A glutamate that projects from a helix between two leucines is the most distinctive residue of the site considered here, where charged and hydrophobic side chains lie side by side. The target is a DinB family protein from Reinekea, or possibly one domain of it, and the binder is a 114-residue nanobody (VHH). All structures and outcomes below are computed predictions, and none has been tested by experiment.

Target sequence: MKTLCYANNDVLDQLALLIELTRPVYRETAEGAQASIGQHVRHILDHYRAVKTGIEENCIDYNRRHRNSPVEHCPESALETINELKHWLSTGAFTNNDIAVISEICLNTTQSERLHSNLSRELLYLINHSIHHMAYSSVLAKQLNINLPAHIGLAPGTRTHLRHQSEELTHA

Starting nanobody sequence: QVQLVESGGGLVQVGGSLRLSCVVSGSIKFFFSMGWYRQAPGKRREMVADIYYSGYTEYAGSVKGRFTISRDNAKKTSYLQMNNVKPEDTGVYYCRLLYRRSYWGQGTQVTVSS

Modelled complex:
């Protein structure tokens, strides 16, 4: 559990940097895109909030959305939410309990499924889900003339590979 | 209320070094970007260095390789290490904290003499 909490804190740090660097274009929608960077950030943070609330309720509802929230339009509100979530991850007492998950499963109709999961699996899902949205947001940022550091949106395995390459180059 | 207090300014010889400090006081939670800006007489205030919540740094091209920004979140302090200073580095240096809006210090004078 501690390792998954640390990994999620690292993801939230990467998201904070993305928000800070994209501040000038946070609310803009690139040509051909369906969403702004702020909307992707809100989506990531909605998932984190669903897990946090779901622990108390013994059910994570990923259908809960806060569209047009201050997070979507105000980078500072997003950073405040990130700081609160990092505090929660650092101070919470987490056990790998069984937990129900509710998620919408149909593309064309409103239909949800109640699934059995555990907290470790959902913390792992948050990492991968957030990295996916940050990778897409990096593409959007580039279309809006903001170049993000190359490491933003990279999966943990890809980051490990790149570190090992750098270490080999410095042992000459 | 949020207050930023700069220190460490003064007179320094060309090629010398100087370290500026900025302490943030007040009840603000300290988790946003900080920076150093400068203003020479008759010029606009310009960015010198920024350090982000994550630790990521950016520098003006004119100071890259000579200046280093750092932060100590526990002490609510940012530092600007100025090495190999040049006459064009002369000016008033302002600390900035970005939290919903920019907060500015009063400035500290840096004068580079030959």
């Amino acid at each position: 559990m501690k390792t998954l909490c640390y990994a999620n804190n690292d993801v939230l740090d990467q998201l904070a940097l993305l928000i800070e660097l994209t501040r000038p274009v946070y609310r803009e929608t690139a040509e051909g895109a369906q969403a702004s960077i702020g909307q992707h950030v809100r989506h990531i943070l909605d998932h984190y909030r669903a897990v946090k609330t779901g622990i108390e309720e013994n059910c994570i509802d990923y259908n809960r959305r806060h569209r047009n929230s201050p997070v979507e339009h105000c980078p500072e509100s997003a950073l405040e939410t990130i700081n609160e979530l990092k505090h929660w991850l650092s101070t919470g007492a987490f056990t790998n309990n069984d937990i129900a998950v509710i998620s919408e499963i149909c593309l064309n109709t409103t239909q949800s499924e109640r699934l059995h999961s555990n907290l470790s699996r959902e913390l792992l899902y948050l990492i991968n889900h957030s990295i996916h949205h940050m990778a897409y947001s990096s593409v959007l940022a580039k279309q809006l003339n903001i170049n993000l550091p190359a490491h933003i949106g990279l999966a943990p395995g890809t980051r490990t590979h790149l570190r090992h390459q750098s270490e080999e180059l410095t042992h000459a | 209320q949020v207050q930023l207090v700069e220190s460490g300014g003064g007179l320094v010889q060309v090629g010398g070094s100087l370290r500026l400090s900025c302490v943030v006081s007040g009840s603000i939670k300290f988790f946003f970007s900080m920076g150093w800006y400068r203003q020479a007489p008759g010029k606009r205030r310009e960015m010198v260095a920024d350090i982000y919540y994550s630790g990521y740094t950016e520098y003006a091209g004119s100071v890259k390789g000579r200046f280093t920004i750092s932060r100590d979140n526990a002490k609510k302090t940012s530092y600007l290490q100025m090495n190999n200073v040049k006459p064009e580095d002369t000016g008033v240096y302002y600390c900035r904290l970005l939290y919903r809006r920019s907060y500015w210090g009063q400035g500290t004078q840096v004068t580079v003499s030959s």

Residues are numbered sequentially along each chain, not by an antibody scheme. All substitutions are in the nanobody. Each mutant is built on and compared with the reference, meaning the best design up to that point. The first reference is the starting nanobody, for which the model finds no reliable pose on the target.

## Mutant 1: Y99W and R100K

With Y99W and R100K together in CDR3, the nanobody is more likely to bind, by the model. A defined complex now appears, in which Trp99 packs against target Glu80 and Lys100 against target Glu76. The broad indole ring may offer a better surface for the aliphatic part of a glutamate, and lysine keeps a positive charge beside this acidic helix. Neither substitution can be credited separately. Both are carried forward in the new reference.

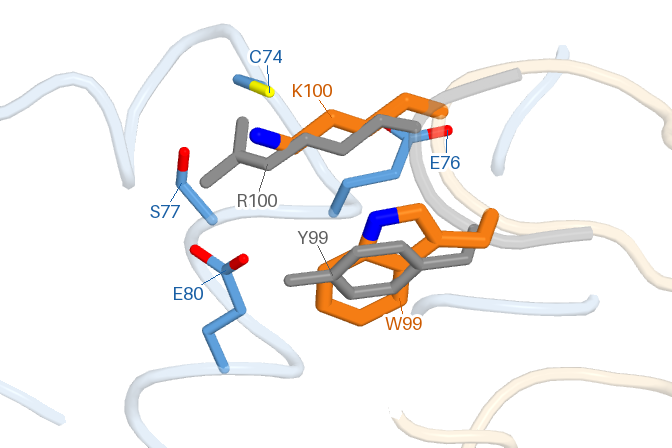
Y99W and R100K with target Cys74, Glu76, Ser77 and Glu80; in the close-ups, old side chains are gray, new ones orange and target residues blue. The close-ups each come from a single predicted structure, whose polar contacts are dashed; some don't hold up in repeat predictions, and the text doesn't count them.

## Mutant 2: Y52V

The CDR2 substitution Y52V makes predicted binding much weaker. In the reference, Tyr52 lies across target Leu17, Glu20 and Leu21, whereas the valine mutant has no dependable pose. Valine is hydrophobic but short, and probably cannot span the surface that the ring covers. Tyr52 stays.

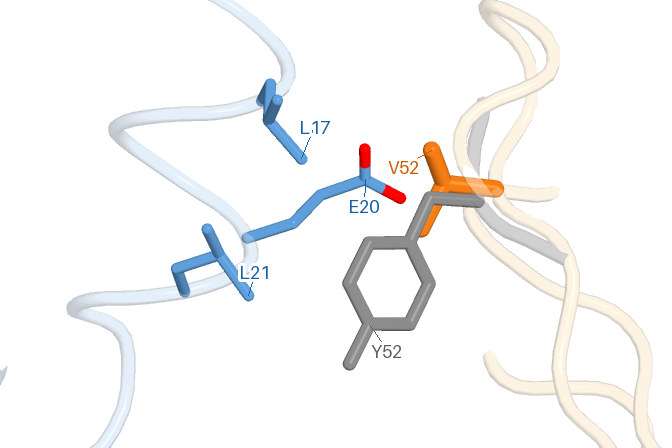
Y52V laid onto the reference pose, with target Leu17, Glu20 and Leu21.

## Mutant 3: S102D

S102D, in CDR3, outperforms the reference in silico. Neither serine nor aspartate makes a lasting contact with the target here, although nanobody Phe30 gains packing against target Glu80. An indirect effect on loop shape or overall charge is possible, but the contacts at position 102 do not explain the gain. This mutant becomes the reference.

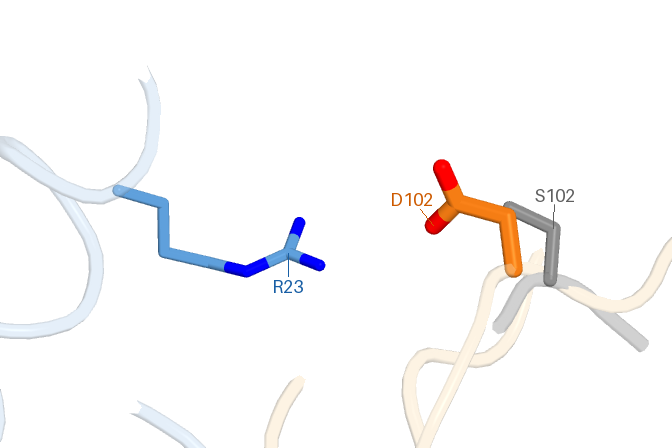
S102D, shown with target Arg23.

## Mutant 4: Y52I

With Y52I, the nanobody is far less likely to bind, by the model. The packing of Tyr52 on target Leu17, Glu20 and Leu21 gives way to an uncertain placement of the whole binder. Isoleucine is larger than valine and would ordinarily suit neighbouring leucines, so hydrophobicity alone seems insufficient. The reach or flat face of tyrosine may be what matters, and the reference is unchanged.

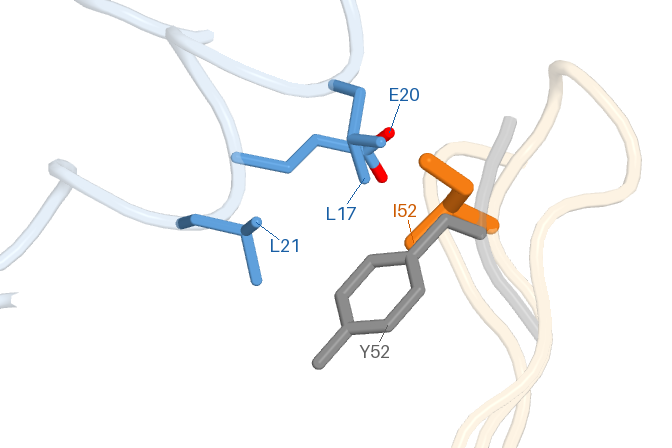
Y52I superposed on the reference pose, beside target Leu17, Glu20 and Leu21.

## Mutant 5: F32K

Predicted binding is much weaker after F32K in CDR1. Phe32 rests on target Glu76 and Leu79, and with lysine the model no longer settles on a complex. A positive charge might seem suited to the nearby glutamates, but a flexible, charged chain is likely a poor replacement for a ring pressed against leucine. Phe32 is retained.

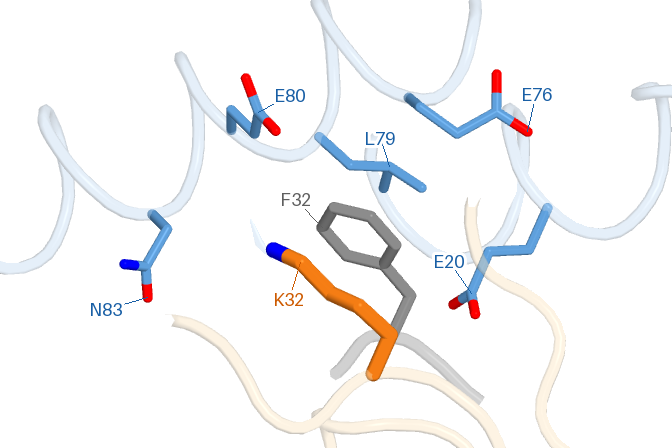
F32K laid onto the reference pose, with target Glu20, Glu76, Leu79, Glu80 and Asn83.

## Mutant 6: F30Q and L98Y

The pair F30Q and L98Y underperforms in silico by a wide margin. In the reference, Phe30 of CDR1 contacts target Glu80 and Leu98 of CDR3 contacts target Arg23; the mutant cannot be placed with confidence. Glutamine makes a nonpolar position polar, while tyrosine adds bulk that may not fit. Either or both could be responsible, and neither is kept.

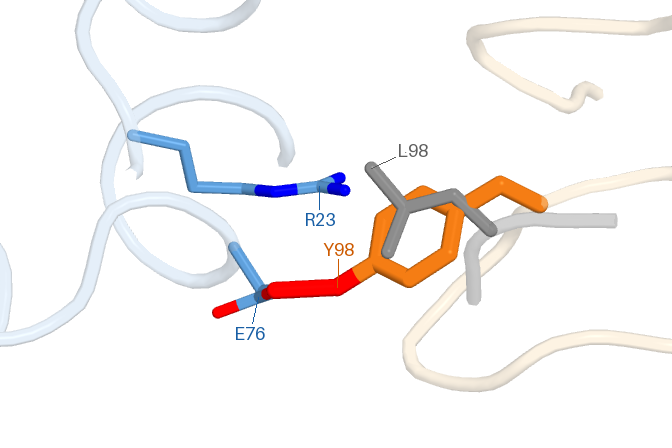
The L98Y substitution, with target Arg23 and Glu76.

## Mutant 7: Y52D

Y52D leaves the nanobody much less likely to bind, by the model. Again no reliable pose remains once Tyr52 is taken from target Leu17, Glu20 and Leu21. Aspartate would put a negative charge near Glu20, but the uncharged replacements also fare badly, so loss of the large aromatic side chain is the simplest shared explanation. The substitution is dropped.

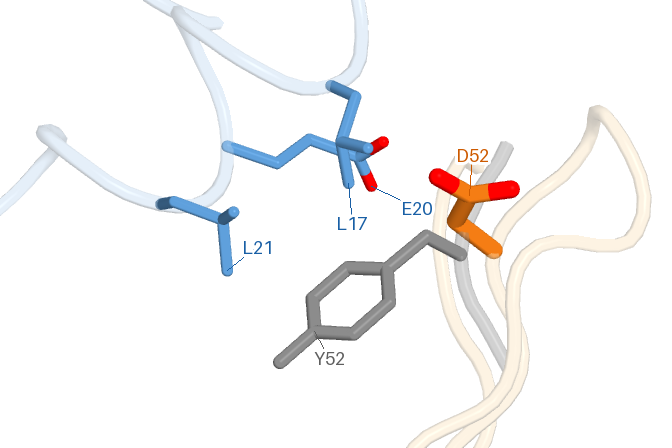
Y52D placed on the reference pose, with target Leu17, Glu20 and Leu21.

## Mutant 8: Y53S and Y56M

Combining Y53S and Y56M in CDR2 gives much weaker predicted binding. In the reference, Tyr53 packs on target Ala16, makes a backbone hydrogen bond to Glu20 and also hydrogen bonds to Asn83, linking two helices. Tyr56 lies against target Leu17 and Pro149. Serine has little of tyrosine's reach and methionine lacks its rigid face, which may be why no clear pose survives. Their separate effects are unknown, and both tyrosines stay.

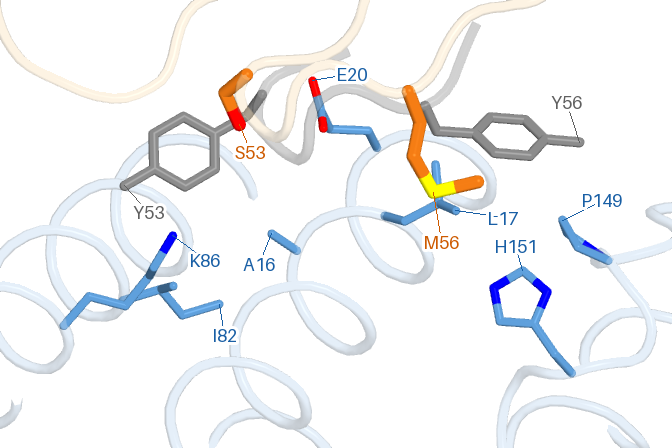
Y53S and Y56M laid onto the reference pose, with target Ala16, Leu17, Glu20, Ile82, Lys86, Pro149 and His151.

## Mutant 9: Y56V

On its own, Y56V greatly underperforms the reference in silico. Tyr56 bridges helical Leu17 and loop residue Pro149 of the target, and the valine mutant yields no trustworthy complex. Aromatic rings often pack well on proline, and a short branched side chain probably cannot reach both partners. The reference stands.

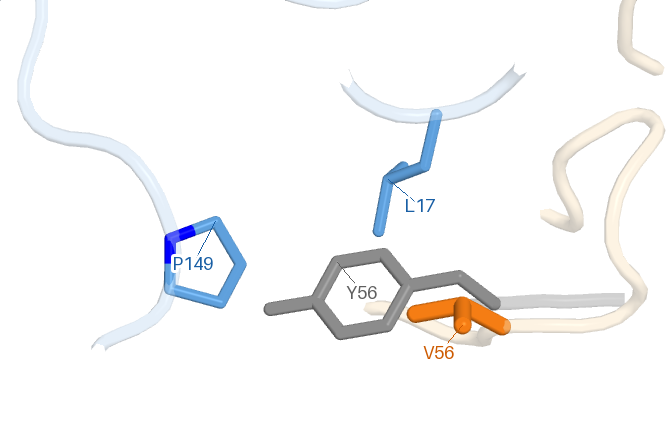
Y56V, shown with target Leu17 and Pro149.

## Mutant 10: L98I

L98I leaves predicted binding essentially unchanged. Leu98 packs against target Arg23, whereas isoleucine only grazes it. The two side chains match in size and differ in branching, and the result suggests that this contact contributes little in the present pose. With no gain, Leu98 is kept.

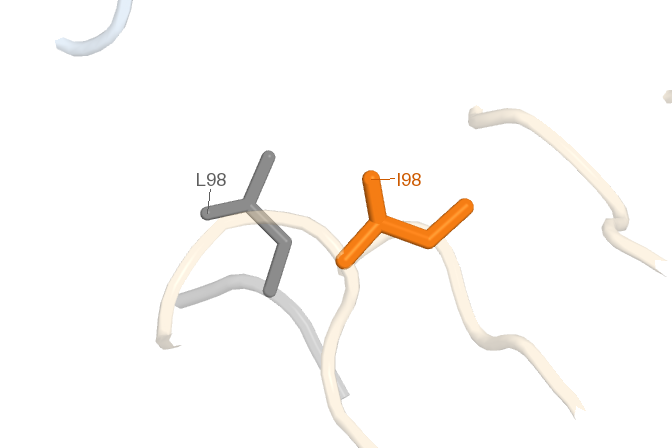
L98I with the old binder laid onto the new pose; no target residue is close enough to be drawn.

## Mutant 11: S54D and Y56V

A nanobody carrying S54D and Y56V is far less likely to bind, by the model. The reference has Ser54 against target Asp13 and Tyr56 against target Leu17 and Pro149, while the mutant lacks a well-defined pose. Aspartate could be repelled by Asp13, but Y56V alone already causes a large loss, so this result shows only that S54D does not rescue it. Neither is adopted.

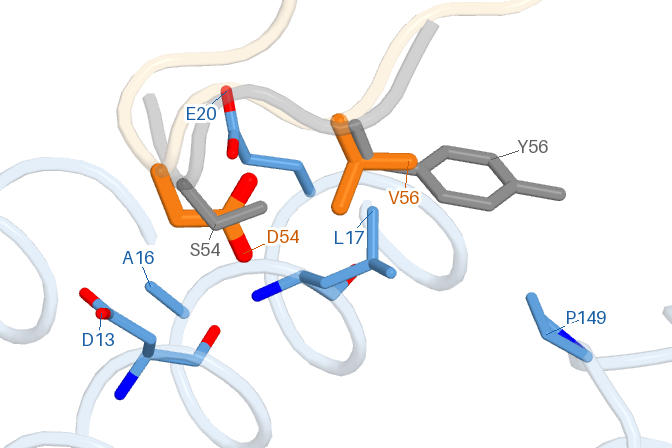
S54D and Y56V superposed on the reference pose, with target Asp13, Ala16, Leu17, Glu20 and Pro149.

## Mutant 12: Y53F and S54L

Together, Y53F and S54L make predicted binding much weaker, and the position of the nanobody becomes uncertain. Phenylalanine keeps the ring of Tyr53, which packs on target Ala16, but has no hydroxyl, the likely partner in the hydrogen bond to Asn83. Leucine replaces the small, polar Ser54 with nonpolar bulk beside target Asp13. Both changes are plausible causes and cannot be told apart. The reference is unchanged.

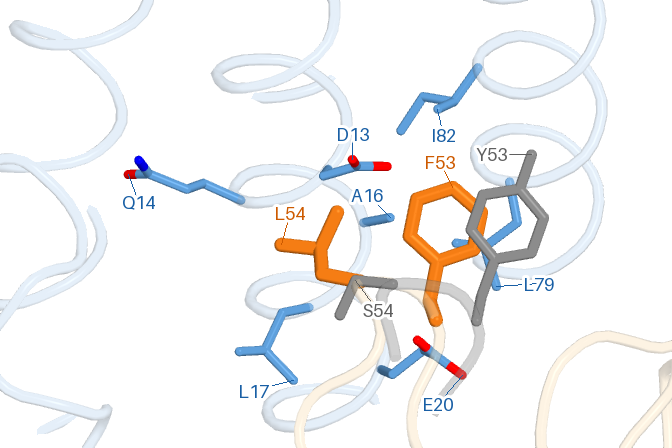
Y53F and S54L laid onto the reference pose, with target Asp13, Gln14, Ala16, Leu17, Glu20, Leu79 and Ile82.

## Mutant 13: F30L

The CDR1 substitution F30L outperforms the reference in silico by a large margin. Where Phe30 packs only on target Glu80, Leu30 packs on Leu79, Glu80 and Asn83. Nanobody Phe32 also gains contacts with target Ile19, Glu20 and Arg23, although Tyr53 loses its backbone hydrogen bond to Glu20. The smaller, branched side chain seems to fit the helix more closely and may let CDR1 settle further into the site. This mutant is the new reference.

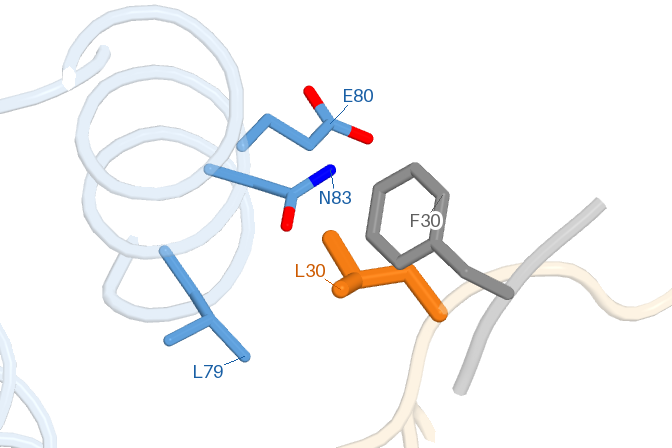
F30L, shown with target Leu79, Glu80 and Asn83.

## Mutant 14: S33Y and W99Y

With S33Y in CDR1 and W99Y in CDR3, predicted binding is far weaker. In the reference, Ser33 hydrogen bonds to target Glu20, and Trp99 covers target Glu76, Leu79 and Glu80. The mutant has no convincing pose. Tyrosine may be too large for the space at position 33, while the return to the starting residue at 99 shrinks the packing surface. The effects are not separable, and both substitutions are discarded.

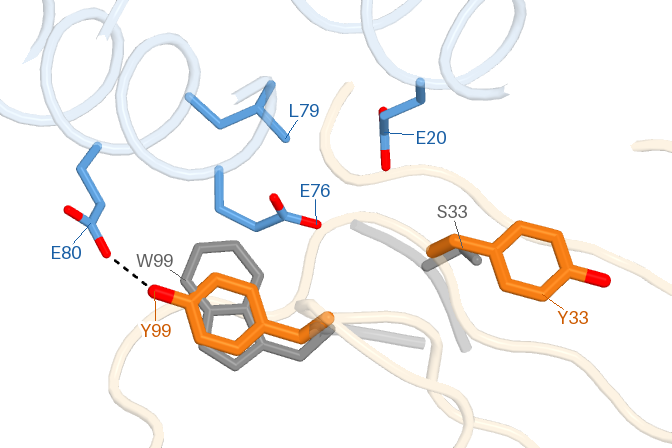
S33Y and W99Y, with target Glu20, Glu76, Leu79 and Glu80.

## Mutant 15: Y56F

Y56F makes the nanobody much less likely to bind, by the model. A complex is still predicted, and Phe56 keeps the packing on target Leu17 and Pro149. However, the contact that Tyr56 makes with target His151 is gone, and nanobody Trp99 loses its packing on Glu80. Only the hydroxyl is removed, so it probably extends the side chain to His151 and helps set the binder's orientation. Tyr56 is retained.

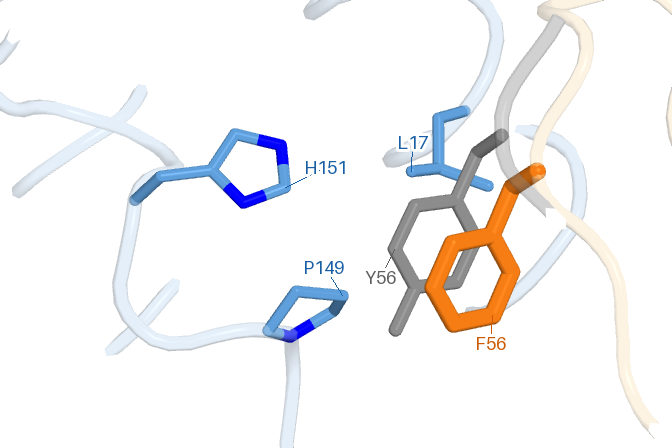
Y56F, shown with target Leu17, Pro149 and His151.

## Final design

The best design overall is mutant 13, which carries F30L, Y99W, R100K and S102D. It far outperforms the starting nanobody in silico, and its interface is predicted with confidence.

Final nanobody sequence: QVQLVESGGGLVQVGGSLRLSCVVSGSIKLFFSMGWYRQAPGKRREMVADIYYSGYTEYAGSVKGRFTISRDNAKKTSYLQMNNVKPEDTGVYYCRLLWKRDYWGQGTQVTVSS

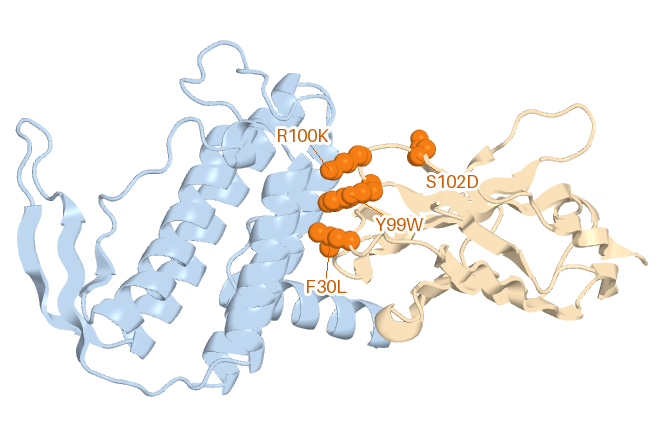
The final complex, with the target in pale blue, the nanobody in pale orange and side chains that differ from the start as orange spheres.

## What the target favors

The predictions favor aromatic packing across the target's leucines and neighbouring glutamates. The clearest preferences are for nanobody Tyr52 over target Leu17, Glu20 and Leu21, and for Tyr56, hydroxyl included, against Leu17, Pro149 and His151. In CDR1, they favor leucine over phenylalanine at position 30, against target Leu79, Glu80 and Asn83, and phenylalanine over lysine at 32, between the helices bearing Ile19 and Leu79.

Other nanobody positions are supported only by their contacts and by paired substitutions. Tyr53 spans target Ala16, Leu79 and Lys86 and hydrogen bonds to Asn83. The small, polar Ser33 and Ser54 meet target Glu20 and Asp13, respectively, while Trp99 and Lys100 face the helix bearing Glu76 and Glu80. Position 98 accepts leucine or isoleucine in the pose tested, and Asp102 is favored without a steady contact.

The predictions argue against shrinking Tyr52 or Tyr56, even to hydrophobic residues, and against trading a packing ring for a charge merely because the target surface is acidic.